# Design review: a minibinder for a bacterial MaoC-like domain-containing protein

Target sequence: MPRLPIQNMKVGDKHITPARMVTKTDIETFCSVTGMIHPLFLSDQYVKSDEESQKIGLKGSVVPGQLAYAIMLGNLLRDETLDDVIVQLGANNIRWPAPAYPYDMLRTEIEITGNRVTKEGKVIVDYKWQVKNQNDVVVVEGNNTCMFKKK

Starting design: MSRRRREEKNAMRYQELLRILSEMRIVLSRMRSTPPDSEEYRSLRLKLEMSLSNARTVISRMDPDSPLYRRAARLFREVLREVREVLSR

Folding the sequences together gives this model.
């Protein structure tokens, strides 16, 4: 069954993407390209020996929070949900309720919270979103606003 | 849709499939070295099943008349064979 373009979805409509694995190679590449280089993201040994990491219960090195957010968008692009995007307008209230770990399967779930047509005939969509791992744990969540071509 | 646009979408879907198959092989490698009655193995099996479902979805969206579809189907069958071997242990 063909999927509705996001700009044609109604307030309250929901969508779930396929999951994507995040690998240690992905993390290393992200850290290198962004300069977010820290043993928290790159060394299981550091995390397992670091007192503060152990106090909060980290099991090993973690996915950078900003990478988990980027994967949120990547999931929506890969399943063509955002095919007609013109531009992102904003992101709000981004929180990281739990860590994500290397080799987690991360999926995006969205709910439409706003949809309006501009004077120029474009569509502005507001949606809330969560990224969940294979055990349905939320690792990052927030709200985004995007502008789309009318379809 | 233009012929060029259709070819571009199929190429993107093919690349996505290659990524998913790579993810499945990572999981299979770990499963081969993990006791089948362990919680770790159960977690790996869940990840494998999710990746398998993803691969089927991507292939279902590809143009079956494309040469890339035949390549995708062949590669997917090869990985499915590996999955069966691991799960039958």
């Amino acid at each position: 069954m063909p999927r509705l373009p996001i700009q044609n979805m109604k307030v309250g409509d929901k969508h779930i993407t396929p999951a994507r694995m995040v690998t240690k190679t992905d993390i290393e590449t992200f850290c290198s390209v962004t300069g977010m280089i820290h043993p928290l993201f790159l060394s299981d040994q550091y995390v397992k020996s670091d007192e503060e990491s152990q106090k909060i219960g980290l099991k090993g090195s973690v996915v950078p929070g900003q990478l988990a957010y980027a994967i949120m968008l990547g999931n929506l692009l890969r399943d063509e949900t955002l095919d007609d995007v013109i531009v992102q307008l904003g992101a709000n209230n981004i929180r990281w309720p739990a860590p994500a770990y290397p080799y987690d399967m991360l999926r995006t779930e969205i709910e439409i919270t706003g949809n309006r047509v501009t004077k120029e005939g474009k569509v502005i969509v507001d949606y809330k979103w969560q990224v969940k791992n294979q055990n349905d744990v939320v690792v990052v969540e927030g709200n985004n606003t995007c502008m789309f071509k009318k379809k | 849709m233009s012929r060029r646009r259709r070819e571009e979408k199929n190429a993107m879907r093919y690349q996505e499939l290659l990524r998913i198959l790579s993810e499945m092989r990572i999981v299979l490698s770990r499963m081969r070295s993990t006791p089948p009655d362990s919680e770790e193995y159960r977690s790996l099996r869940l990840k494998l099943e999710m990746s398998l479902s993803n691969a089927r979805t991507v292939i279902s969206r590809m143009d079956p008349d494309s040469p890339l579809y035949r390549r995708a189907a062949r590669l997917f069958r090869e990985v499915l064979r590996e999955v069966r071997e691991v799960l039958s242990r």

All structures and outcomes here come from computational prediction, and none has been confirmed by experiment.

## Both helices along the target surface

Lys47Ser shortened a lysine in the binder's second helix that lay against target Met105 and Gln134 and hydrogen-bonded to the Tyr103 backbone. The calculation disfavored it. Serine kept the hydrogen bond but lost the packing, so lysine's long hydrocarbon stem probably mattered.

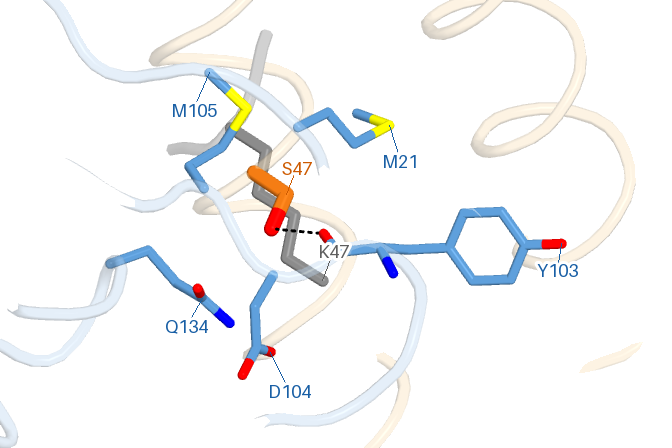
Lys47Ser near target Tyr103, Met105 and Gln134, with the old side chain gray, the new one orange and target residues blue. The close-ups each come from a single predicted structure, whose polar contacts are dashed; the text goes by what most predictions agree on, which may be fewer bonds.

Lys9Gly removed a first-helix side chain that formed salt bridges with target Glu80 and Asp83. This too was disfavored. Glycine made no lasting contact, leaving the acidic loop short of a partner, and may also have loosened the helix.

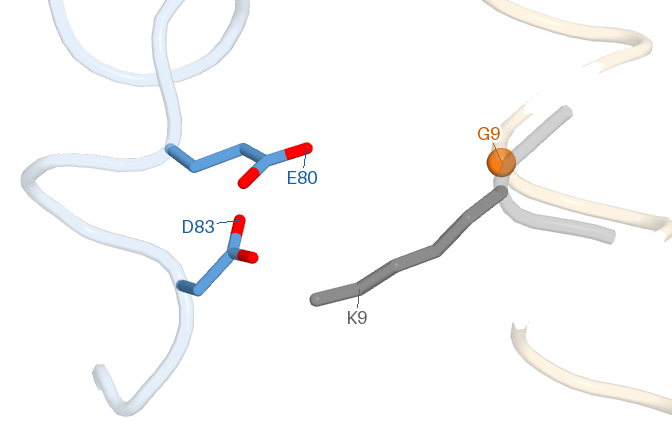
Lys9Gly beside target Glu80 and Asp83.

Glu23Lys/Ile26Val/Leu46Gln changed binder residues that touched target Met21, Met21 and Tyr103, and Gln134, respectively. The starting design was favored over this one. Lys23 paired with target Asp26 while binder Arg19 lost that salt bridge, hinting at competition. Val26 only grazed Tyr103, and Gln46 hydrogen-bonded to the Gln134 backbone. No single mutation could be blamed.

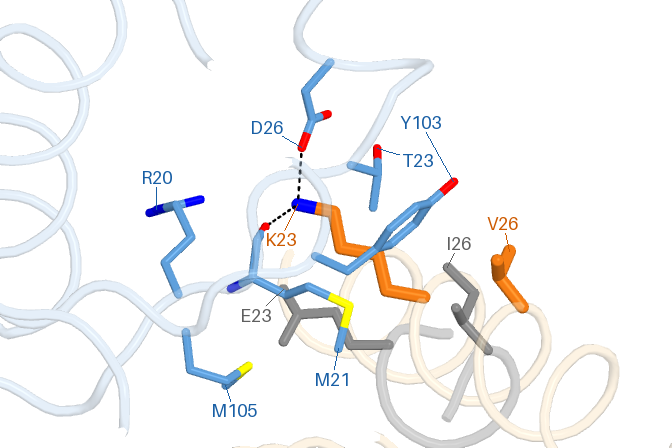
Glu23Lys and Ile26Val near target Met21, Asp26 and Tyr103.

Arg19Glu/Ile26Leu/Met50Arg replaced the binder's partner for target Asp26, along with residues resting on Met21 and Tyr103 and on Met105 and Gln134. The calculation strongly disfavored the combination and could not place the binder reliably. Repulsion between Glu19 and target Asp26 was one plausible cause among the three changes.

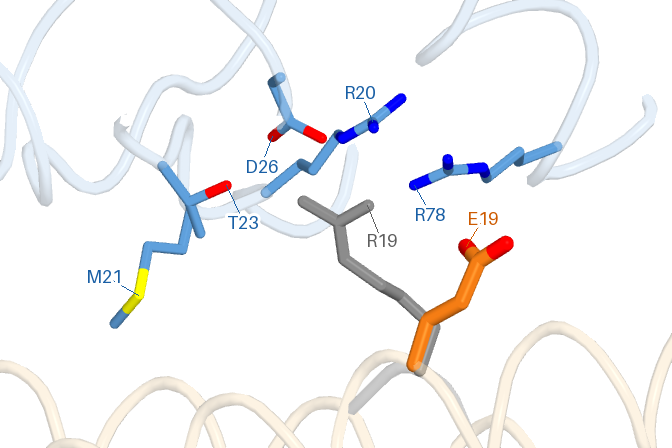
Arg19Glu, laid onto the earlier design's pose, near target Arg20, Met21 and Asp26.

Asn54Ser trimmed a second-helix residue that touched target Pro18 and hydrogen-bonded to the Ala19 backbone. It was favored and became the best design so far. Serine retained the bond, while binder Thr57 reached Pro18 and binder Arg61 reached Asp79. The smaller side chain may have let the helix settle closer.

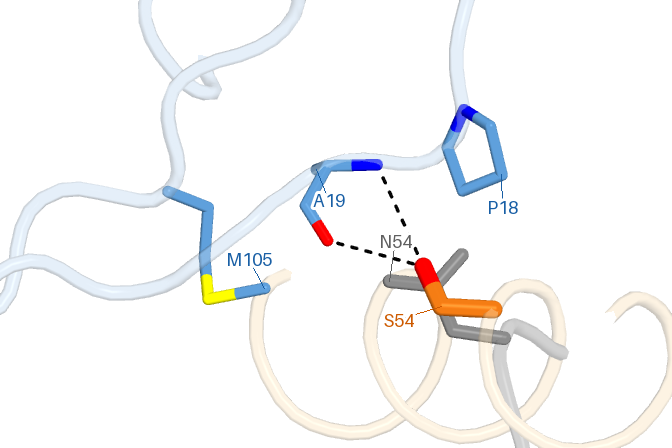
Asn54Ser beside target Pro18 and Ala19.

## Around target Met21, Asp26 and Gln134

Arg19Ile, made on the Ser54 design, replaced an arginine that bonded to target Asp26 and the Met21 backbone despite lying near the positive Arg20. The calculation disfavored the swap. Isoleucine found no stable partner, and binder Ile26 lost contact with Met21 and Tyr103. Arginine's polar bonds apparently outweighed the nearby like charge.

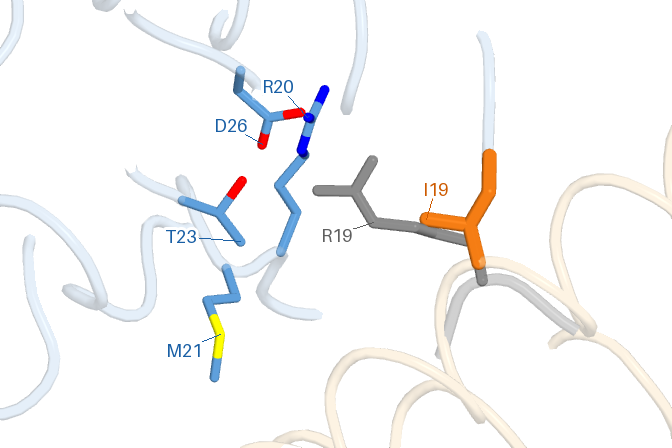
Arg19Ile near target Arg20, Met21 and Asp26.

Glu23Thr altered a binder residue that lay against target Met21 and hydrogen-bonded to its backbone. This mutation was favored and carried forward. Threonine kept the packing without the bond, binder Glu16 gained a salt bridge to target Arg20, and binder Lys47 reached Met21, although Ile26 left it. A compact residue probably fitted this spot more easily.

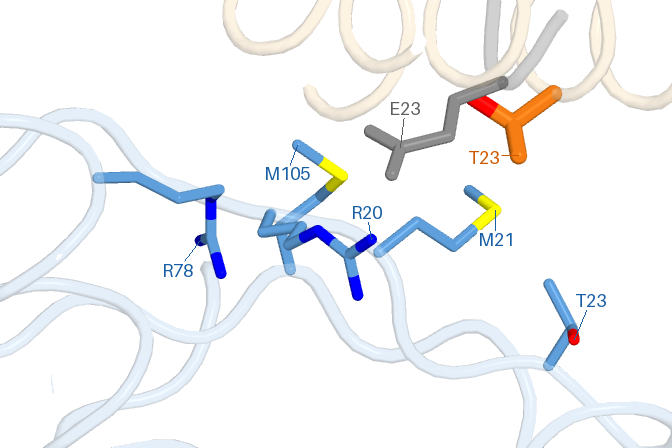
Glu23Thr near target Arg20, Met21 and Met105.

Thr23Leu/Leu46Gln/Ser51Val changed the binder's contacts with target Met21 and Gln134, plus a serine that only brushed Met105. The design was heavily disfavored, with no trustworthy bound arrangement. Added bulk at 23 and 51 may have crowded the target methionines, but the mutations were not separated.

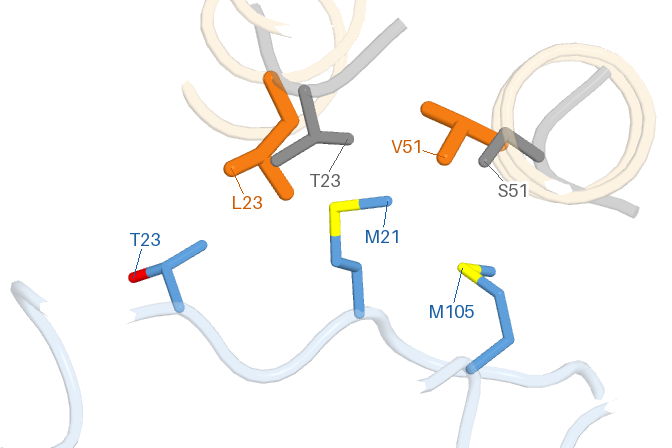
Thr23Leu and Ser51Val near target Met21 and Met105.

Leu46Ala cut back the binder leucine resting on target Gln134. It was disfavored relative to the best design so far. Alanine no longer held that contact, and a new salt bridge from binder Arg5 to target Asp83 evidently did not make up the difference.

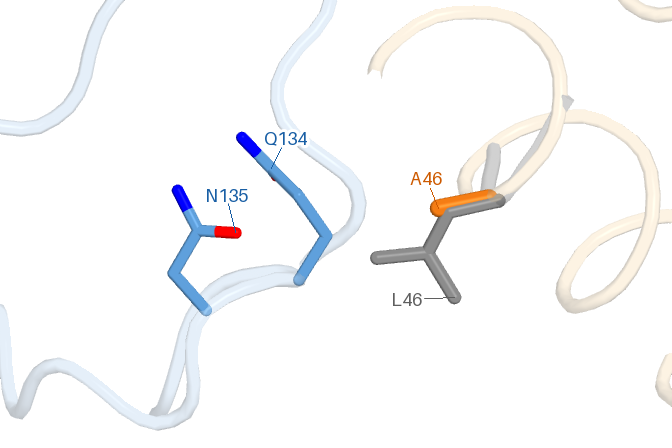
Leu46Ala beside target Gln134 and Asn135.

Thr23Asp put a charge on the binder residue lying against target Met21. The calculation was essentially indifferent, and threonine stayed. Aspartate still touched Met21, though binder Lys47 no longer did, suggesting that size mattered more here than charge.

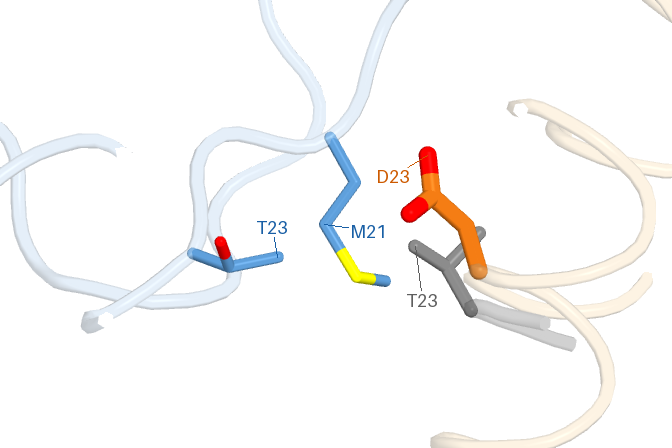
Thr23Asp beside target Met21 and Thr23.

Arg19Asp reversed the charge of the binder residue that touched target Arg20 and bonded to Asp26 and the Met21 backbone. It was strongly disfavored. Aspartate made no persistent contact, even with Arg20 nearby. It probably both forfeited arginine's bonds and repelled Asp26, which would explain a larger penalty than isoleucine's.

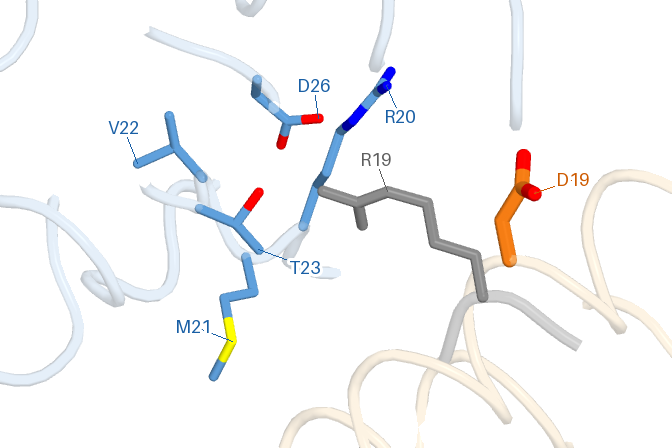
Arg19Asp near target Arg20, Met21 and Asp26.

## The region of target Arg78 and Glu80, and the methionine patch

Lys9Arg exchanged the binder's partner for target Glu80 and Asp83, which also lay near Arg3. Neither version was clearly favored, so lysine remained. Arginine preserved the salt bridges and added packing on Glu80. Either positive side chain seemed to serve.

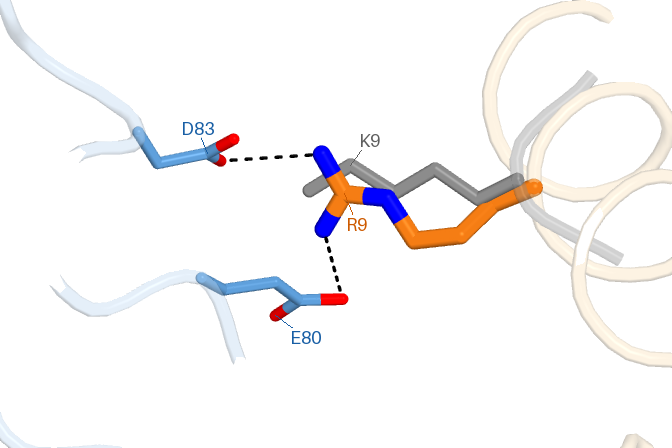
Lys9Arg beside target Glu80 and Asp83.

Glu16His/Thr23Asp/Ser51Gly replaced a binder glutamate paired with target Arg20 and Arg78, the threonine on Met21, and the serine skimming Met105. The calculation favored the set, making it the best design so far. His16 gave up the salt bridges and lay against Pro18 and Arg78, Asp23 hydrogen-bonded to the Met21 backbone, and Gly51 still hardly met Met105. Binder Met50 spread onto target Ala19 and Arg107, and Ile26 returned to Met21, suggesting a closer fit. Thr23Asp alone had been neutral, so the gain probably involved position 16, position 51 or the combination.

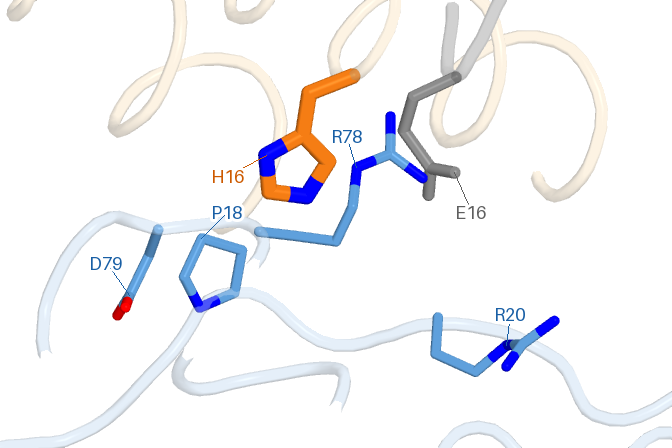
Glu16His near target Pro18, Arg20 and Arg78.

Lys9Arg/Leu46Ala/Thr57Met changed binder residues that paired with target Glu80 and Asp83, rested on Gln134, and lightly touched Pro18, respectively. The outcome was about even, and the mutations were not kept. Arg9 held the salt bridges, Met57 packed against Pro18, and Ala46 this time reached Gln134. That retained contact, or the methionine, may have offset alanine's earlier cost.

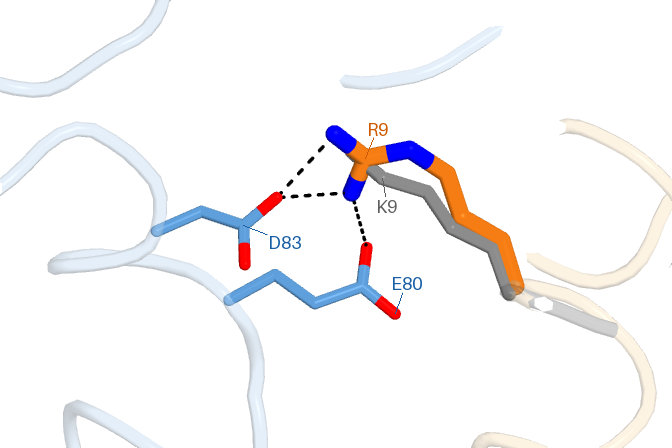
Lys9Arg, from the combined design, beside target Glu80 and Asp83.

Met12Phe placed an aromatic ring at a first-helix position with no consistent target contact. The calculation showed no real preference, and methionine stayed. Phe12 lay against target Arg78 and Glu80 and made a backbone hydrogen bond with Arg78, but these added contacts brought no evident benefit.

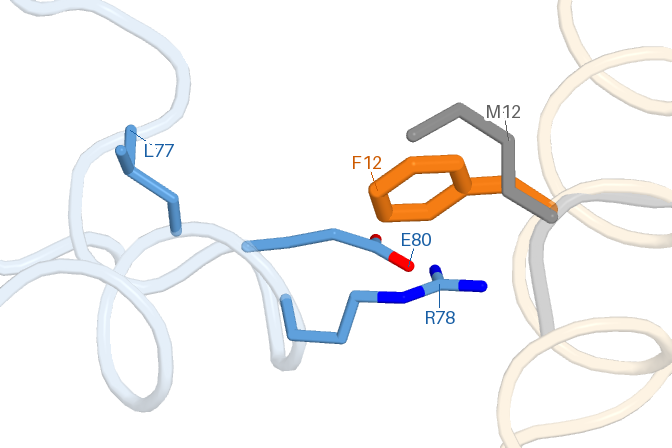
Met12Phe near target Leu77, Arg78 and Glu80.

Asp23Ala removed the binder carboxylate from a residue that touched target Met21 and hydrogen-bonded to its backbone. It was neither favored nor disfavored, and aspartate was retained. Alanine still touched Met21, consistent with a small residue being enough. Binder Arg19 lost its bonds to Met21 and Asp26, however, and the contacts did not explain why that cost nothing.

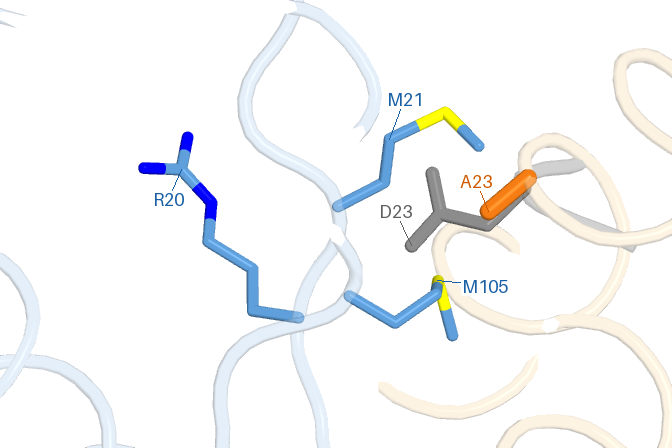
Asp23Ala near target Arg20, Met21 and Met105.

## The complete interface

The best design overall carried Glu16His/Glu23Asp/Ser51Gly/Asn54Ser. The calculation strongly favored it over the start and predicted its interface with confidence.

Final design: MSRRRREEKNAMRYQHLLRILSDMRIVLSRMRSTPPDSEEYRSLRLKLEMGLSSARTVISRMDPDSPLYRRAARLFREVLREVREVLSR

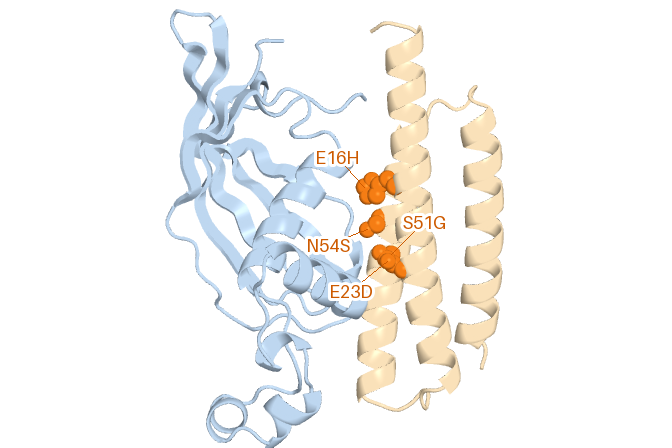
The final complex, with the target pale blue, the binder pale orange and side chains that differ from the start as orange spheres.

## What the predictions favor

On the binder's first helix, the predictions favored lysine or arginine at 9 for target Glu80 and Asp83, with binder Arg13 also pairing with Glu80. They favored arginine at 19, facing target Asp26 and the Met21 backbone. Position 23 did best with a compact residue against target Met21, and threonine, aspartate and alanine were comparable. His16, against target Pro18 and Arg78, was favored only as part of a combination.

On the second helix, the predictions favored the long side chains of Leu46 and Lys47 over the target's Gln134 and Met105 surface, and a small hydrogen-bonding serine at 54 beside target Ala19. Binder Met50 covered much of the surface between them, but neither it nor Gly51 was tested alone.

The clearest thing to avoid was an acidic residue at binder position 19. Isoleucine there, glycine at 9, serine at 47 and alanine alone at 46 were also disfavored. Lysine or leucine at 23, glutamine at 46, arginine at 50, valine at 51 and either replacement of Ile26 appeared only in disfavored combinations, so their individual effects remained uncertain.